Varying a nanobody against a DUF1292 protein

The starting design is a nanobody whose three CDR loops sit across the strands and helices of a DUF1292 domain-containing protein from Agathobaculum. Every structure here is predicted, and every effect comes from comparing modelled interfaces rather than from measurement.

Target: MDLIQHMRRLFAERNPDEMDIRLRVTYQDGTVLTGKYTALVGPLDNEPEIAEIDFYRDDNGALTGAYEDELADVEIME

Starting nanobody: EVQLVESGGGLVQPGGSLRLSCAASGFTFEDYLYSWVRQAPGKGLEWIGRIKPRGRAKYNPSLESLVTISRDNSKNTLYLQMNSLRAEDTATYYCARLFFSLDDVGYVMEYWGQGTTVTVSS

A model of the two together, with the target as the first chain:
């Protein structure tokens, strides 16, 4: 997916500067994780050069990065 | 209030090593990326590198062999290790908190500290 364009749409409706954001992250393999959004990482910080979204997983508390080529969807939760 | 405070600067001999620290307060340290930048006397800002929340760093290619950026989220502290220092590394060194701007499609240095001065001289 184009992660940056996708997150631009999501954050236009729910501004992360105004409140904590919680995510549901769906992977291409069908795995679903939920957690607290921390940061968006631009493609130039990764090899290969692709975008990444970081969050703390609800199930184990670990800081996790999801890369745009492994994602099926990202949604904001309440 | 958001604060970043650099420390660890001083006089060092050519060929020496130095570790700078950047202490953060007033925000959740682990939620951000950080850059180190420097400004030599009479020069513009030079980007040293950037570190993402999960710890991988990206460096200015001209400095990559001389510097290492790390972060310790438990101590709210960012580090810059510099090795094989030369006179041209004399500068004021700054840390900056970043966010990725979706409008500009790039990183913005939102907050930064007062700087710490490194002088490399025999």
């Amino acid at each position: 997916m184009d992660l940056i364009q996708h997150m631009r749409r999501l954050f236009a409706e729910r501004n992360p500067d105004e409140m904590d954001i919680r995510l549901r992250v769906t992977y291409q393999d069908g795995t679903v994780l939920t957690g607290k959004y921390t940061a968006l990482v631009g493609p130039l910080d990764n090899e290969p050069e692709i975008a990444e979204i970081d969050f703390y997983r609800d199930d184990n508390g670990a800081l996790t990065g999801a890369y745009e080529d492994e994602l099926a969807d990202v949604e904001i939760m309440e | 209030e958001v604060q970043l405070v650099e420390s660890g600067g001083g006089l060092v001999q050519p060929g020496g090593s130095l570790r700078l620290s950047c202490a953060a307060s007033g925000f959740t340290f682990e939620d951000y990326l950080y850059s180190w930048v420097r400004q030599a006397p009479g020069k513009g800002l030079e980007w040293i590198g950037r570190i993402k929340p999960r710890g991988r760093a990206k460096y200015n290619p001209s400095l990559e062999s001389l510097v290492t950026i790390s972060r310790d989220n438990s101590k709210n502290t960012l580090y810059l290790q510099m090795n094989s220092l030369r006179a041209e590394d004399t500068a004021t060194y700054y840390c900056a908190r970043l966010f990725f701007s979706l409008d500009d499609v790039g990183y913005v240095m939102e907050y930064w500290g007062q700087g710490t001065t490194v002088t490399v001289s025999s």

Numbering is sequential along each chain, not by an antibody scheme. In CDR1, E30 and D31 rest on target Y56 and T38. CDR2 sends R50 to target D45, and K52 and R54 to target E52. In CDR3, F100 and L102 cover a hydrophobic patch around target L40, while Y107 meets target G42 and D45. Each step mutates the baseline, the best design so far.

Step 1, R54H + Y107N, pushes predicted binding sharply downward. In the baseline, R54 pairs with target E52 and hydrogen-bonds to target Y67, while Y107 hydrogen-bonds to target G42 and D45. The variant cannot be placed reliably. Both shorter side chains may fall short of these partners.

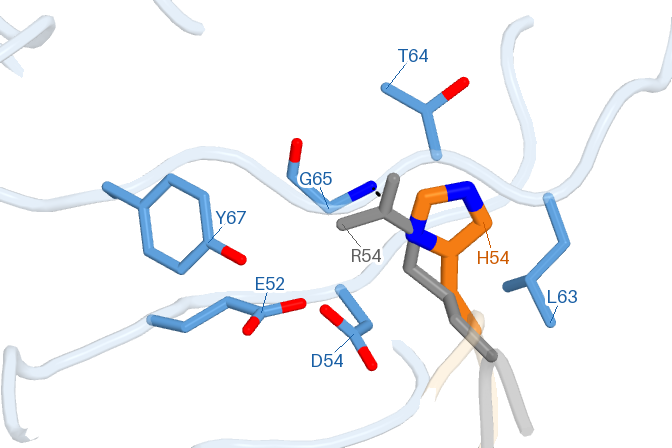
R54H, with the old side chain gray, the new one orange, and target residues including E52, D54 and Y67 blue. Throughout, dashed lines are the polar contacts of just the one model drawn; the description keeps to bonds found in a majority of the models.

Once E30V + L102E is made in step 2, the modelled interaction is severely undermined, leaving no dependable pose. E30 had rested on target Y56, and L102 on target I4, R8, F11 and L40. Burying a charge in that mostly oily patch is probably costly, though E30V may contribute.

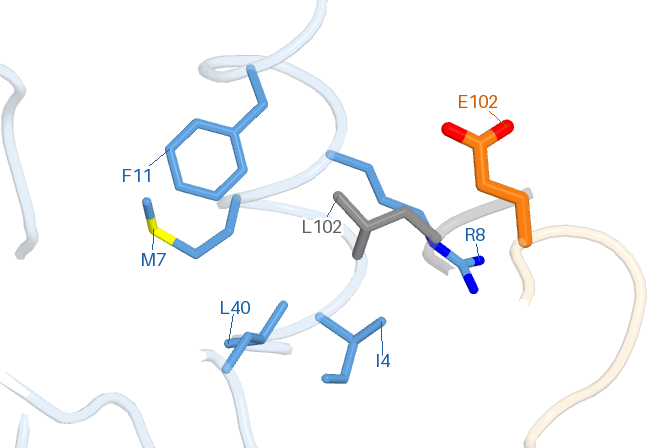
L102E among target I4, R8, F11 and L40.

Step 3 tries R54Q + L102D. Predicted verdict: a greatly impaired binder. Glutamine cannot keep the salt bridge to target E52, and aspartate brings charge where leucine met target F11 and L40. With no trustworthy pose, either could be responsible.

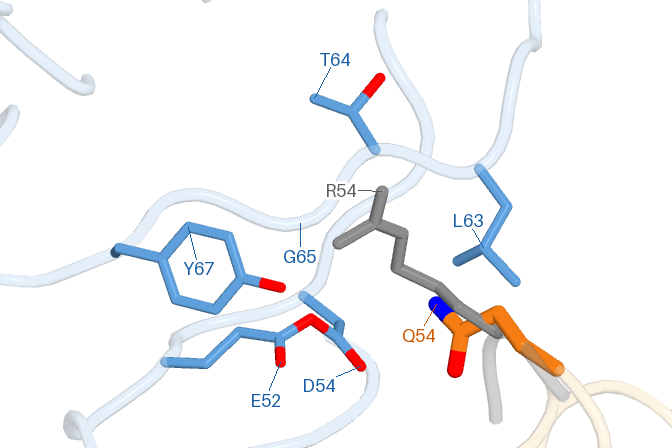
R54Q near target E52, D54 and Y67.

In step 4, E30S moves predicted binding upward. Serine keeps the contact with target Y56 and adds a hydrogen bond to it, while binder R54 gains contact with target T64. A small hydroxyl seems to suit this tyrosine better than a long acid. E30S joins the baseline.

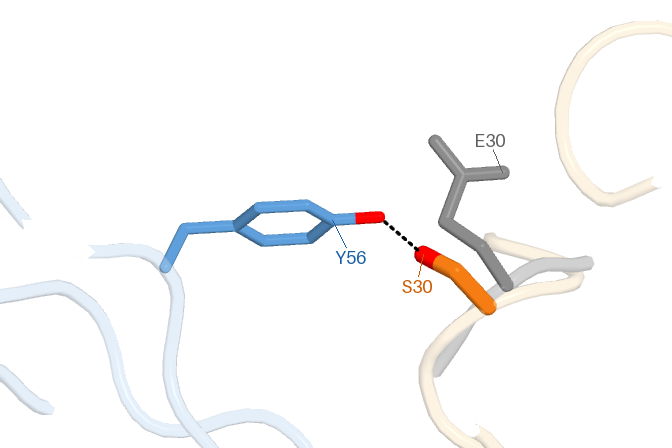
E30S beside target Y56.

With S30R + Y107L in step 5, the computed interaction is badly weakened, and the nanobody's placement becomes uncertain. Arginine may crowd target Y56, where serine fitted, and leucine has no polar group to reproduce the hydrogen bonds to target G42 and D45.

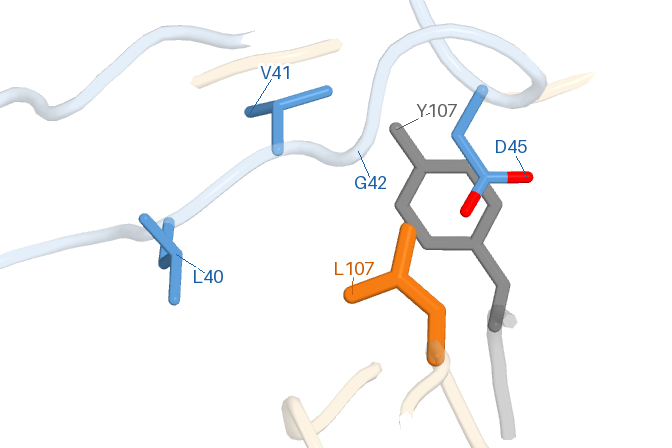
Y107L near target L40, V41, G42 and D45.

For step 6, Y107N alone, the predicted verdict is a far poorer binder. No reliable pose emerges, so this mutation suffices to disrupt the model. Asparagine is polar, but probably lacks the reach to bond with the backbone of target G42 while lying against target D45.

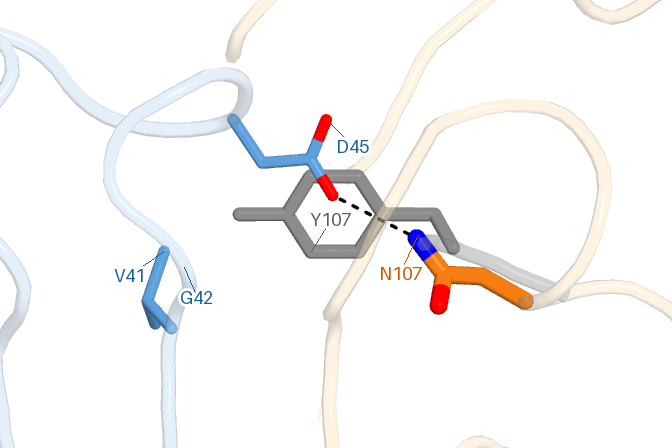
Y107N near target V41, G42 and D45.

Step 7, D31N + V105D, basically leaves predicted binding where it is. N31 rests on target T38 as aspartate did, and binder position 105 only grazes target R8, now also I4. These small changes at the rim appear neutral, and the baseline stays.

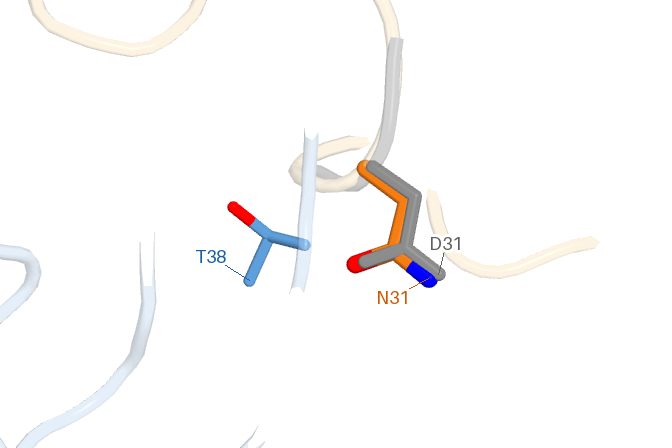
D31N beside target T38.

Once D31N is made alone in step 8, the modelled interaction is preserved. Contact with target T38 persists, although binder R54 loses its contact with target T64. The charge at binder position 31 seems dispensable in this setting, but the baseline keeps D31.

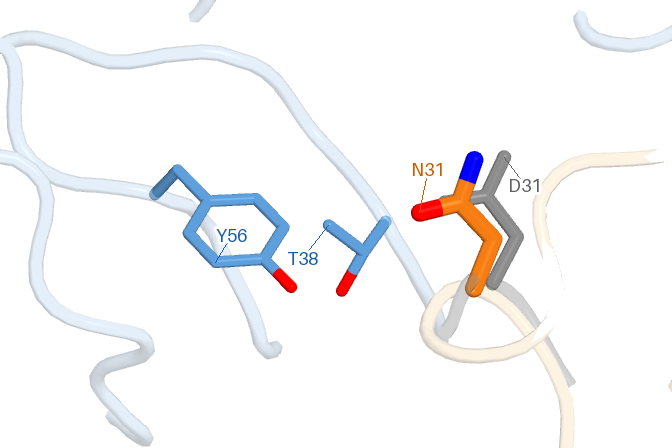
D31N with target T38 and Y56.

Step 9 tries L33Y. The prediction: a much worse binder. L33 only brushes target L40, V41 and D45, yet tyrosine leaves the complex without a credible arrangement. A light contact need not mean spare room, and the larger ring may not fit.

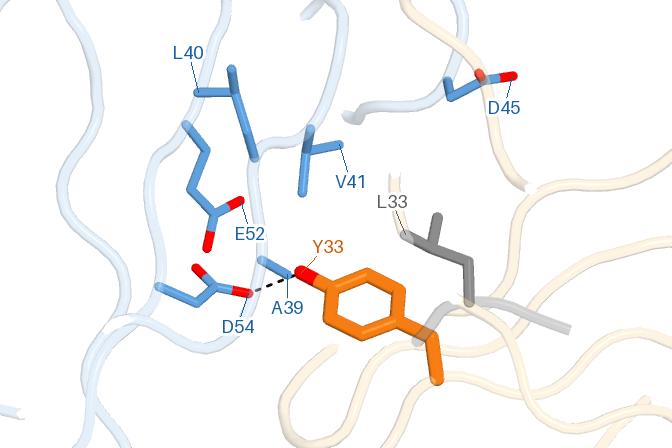
L33Y near target L40, V41, D45 and E52.

In step 10, L102M + Y107L drives predicted binding far down, with no settled pose. L102 had nestled against target I4, M7, R8, F11 and L40. Methionine is a conservative replacement, so losing tyrosine's hydrogen bonds to target G42 and D45 is the likelier cause, though the pair does not prove it.

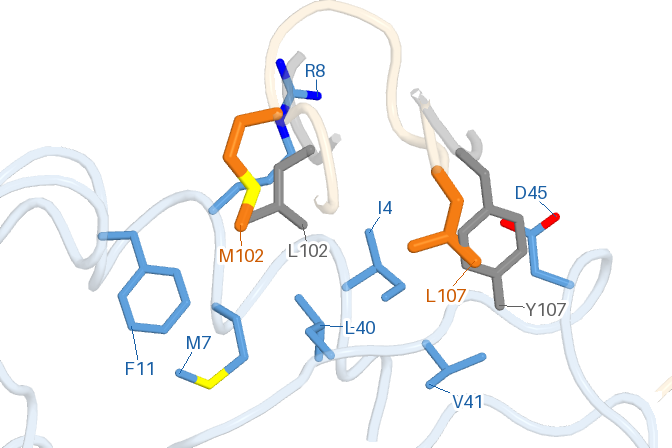
L102M + Y107L with target M7, R8, F11, L40 and D45.

Once D103E + E110D is made in step 11, the computed interaction is strengthened. Binder residue 103 skims target R8 before and after, residue 110 has no lasting target contact, and L102 loses its contact with target I4. The contacts do not explain the gain. Both mutations enter the baseline.

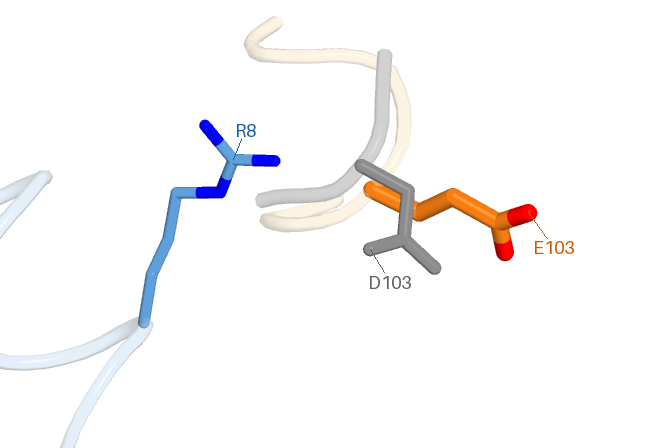
D103E beside target R8.

Step 12 applies Y107N to this baseline, and the predicted verdict is a heavily impaired binder. This time a pose is available. N107 touches target D45 and bonds to the backbone of target L40, but the hydrogen bonds to target G42 and D45 are gone. Binder L33, R56 and K58 gain contacts, while K52 slips from target V41, and L102 loses target M7 and its backbone bond to target R8. The tyrosine apparently helps position the wider interface.

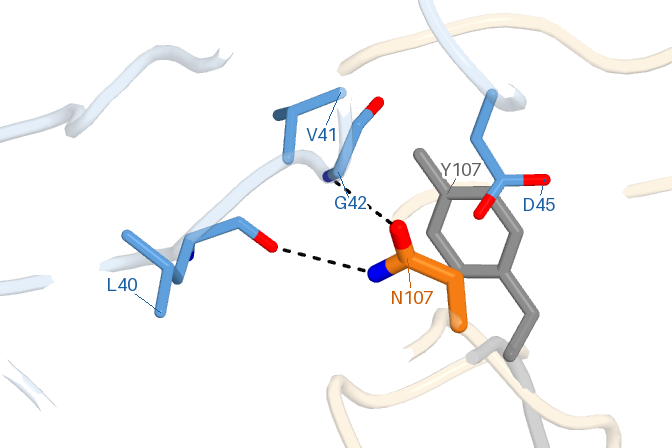
Y107N with target L40, V41, G42 and D45.

Step 13, L98T + V105L, lifts predicted binding. The longer leucine lies against target R8, which valine only grazed, while binder residue 98 makes no steady target contact in either form. Binder D31 gains a salt bridge to target K36, and K58 trades contact with target D45 for a bond to the backbone of target L44. The added packing is a plausible cause, but neither mutation is isolated. Both are carried forward.

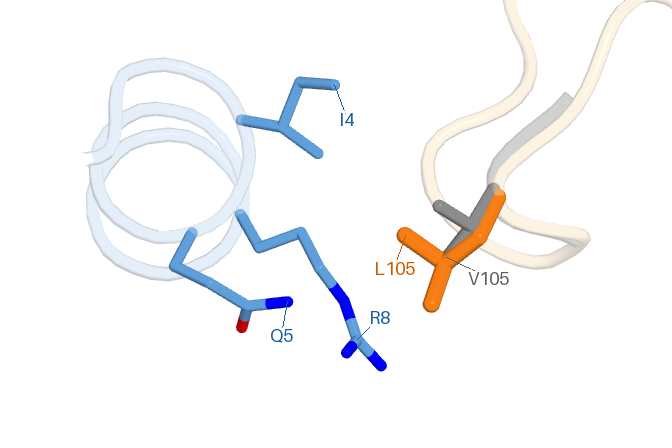
V105L near target I4, Q5 and R8.

After R50H + L102Q in step 14, the modelled interaction is deeply undermined and the pose is unreliable. Histidine is unlikely to keep arginine's salt bridge to target D45, and glutamine brings a polar amide to target M7, F11 and L40. Either may be the cause.

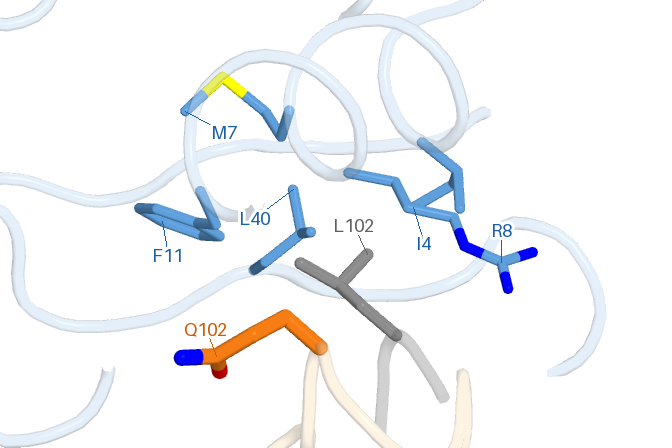
L102Q among target M7, R8, F11 and L40.

Step 15 tries S30H + R50N. Expected verdict: a far weaker binder. H30 touches target Y56 without serine's hydrogen bond, and N50 offers target D45 a hydrogen bond in place of a salt bridge. Binder D31 also loses target K36 and T38. A new contact between binder K58 and target D45 seems too little to compensate.

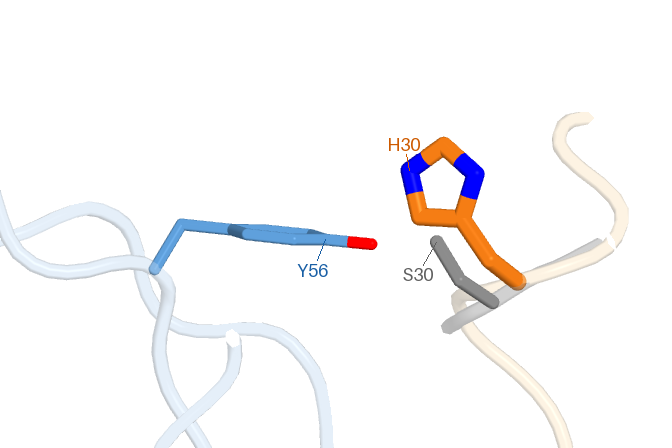
S30H beside target Y56.

In step 16, F100Y + L105D moves predicted binding neither up nor down. Y100 covers target I4, L40 and G42 as phenylalanine did, and D105 swaps packing against target R8 for a salt bridge with it. Arginine offers both a greasy stem and a charged tip, so the trade may be even. The baseline stays.

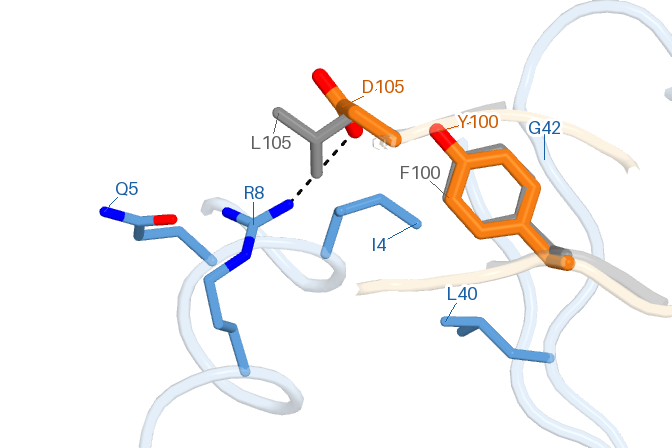
F100Y + L105D with target I4, R8, L40 and G42.

The best design is that of step 13, carrying E30S + L98T + D103E + V105L + E110D. It is predicted to bind far better than the start, with a confidently modelled interface.

Final nanobody: EVQLVESGGGLVQPGGSLRLSCAASGFTFSDYLYSWVRQAPGKGLEWIGRIKPRGRAKYNPSLESLVTISRDNSKNTLYLQMNSLRAEDTATYYCARTFFSLEDLGYVMDYWGQGTTVTVSS

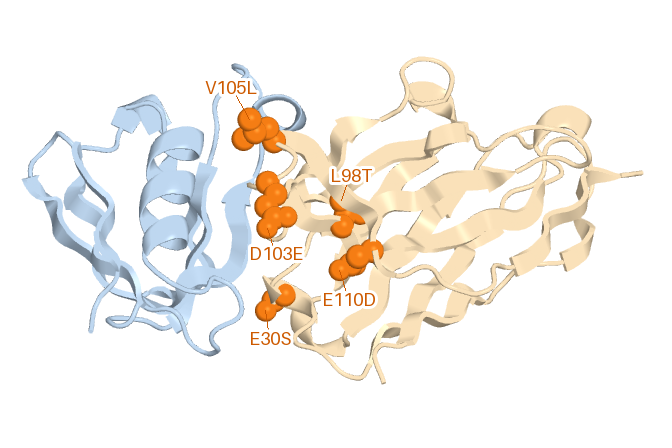
The final complex, with the target pale blue, the binder pale orange, and side chains that differ from the start as orange spheres.

The predictions favor long, positive side chains in CDR2, with R50 facing target D45 and K52 and R54 facing target E52. In CDR3 they favor an aromatic ring at 100 and leucine at 102 over the hydrophobic patch, and tyrosine at 107 to span target G42 and D45. At the binder's rim, serine at 30 suits target Y56, and position 105 appears able to engage target R8 through packing or charge.

The clearest things to avoid in the binder are asparagine at 107 and a bulky ring at 33, each predicted to be very damaging alone. Shortening R50 or R54, or putting a polar or acidic residue at 102, also looks unfavorable, though that evidence comes only from paired mutations.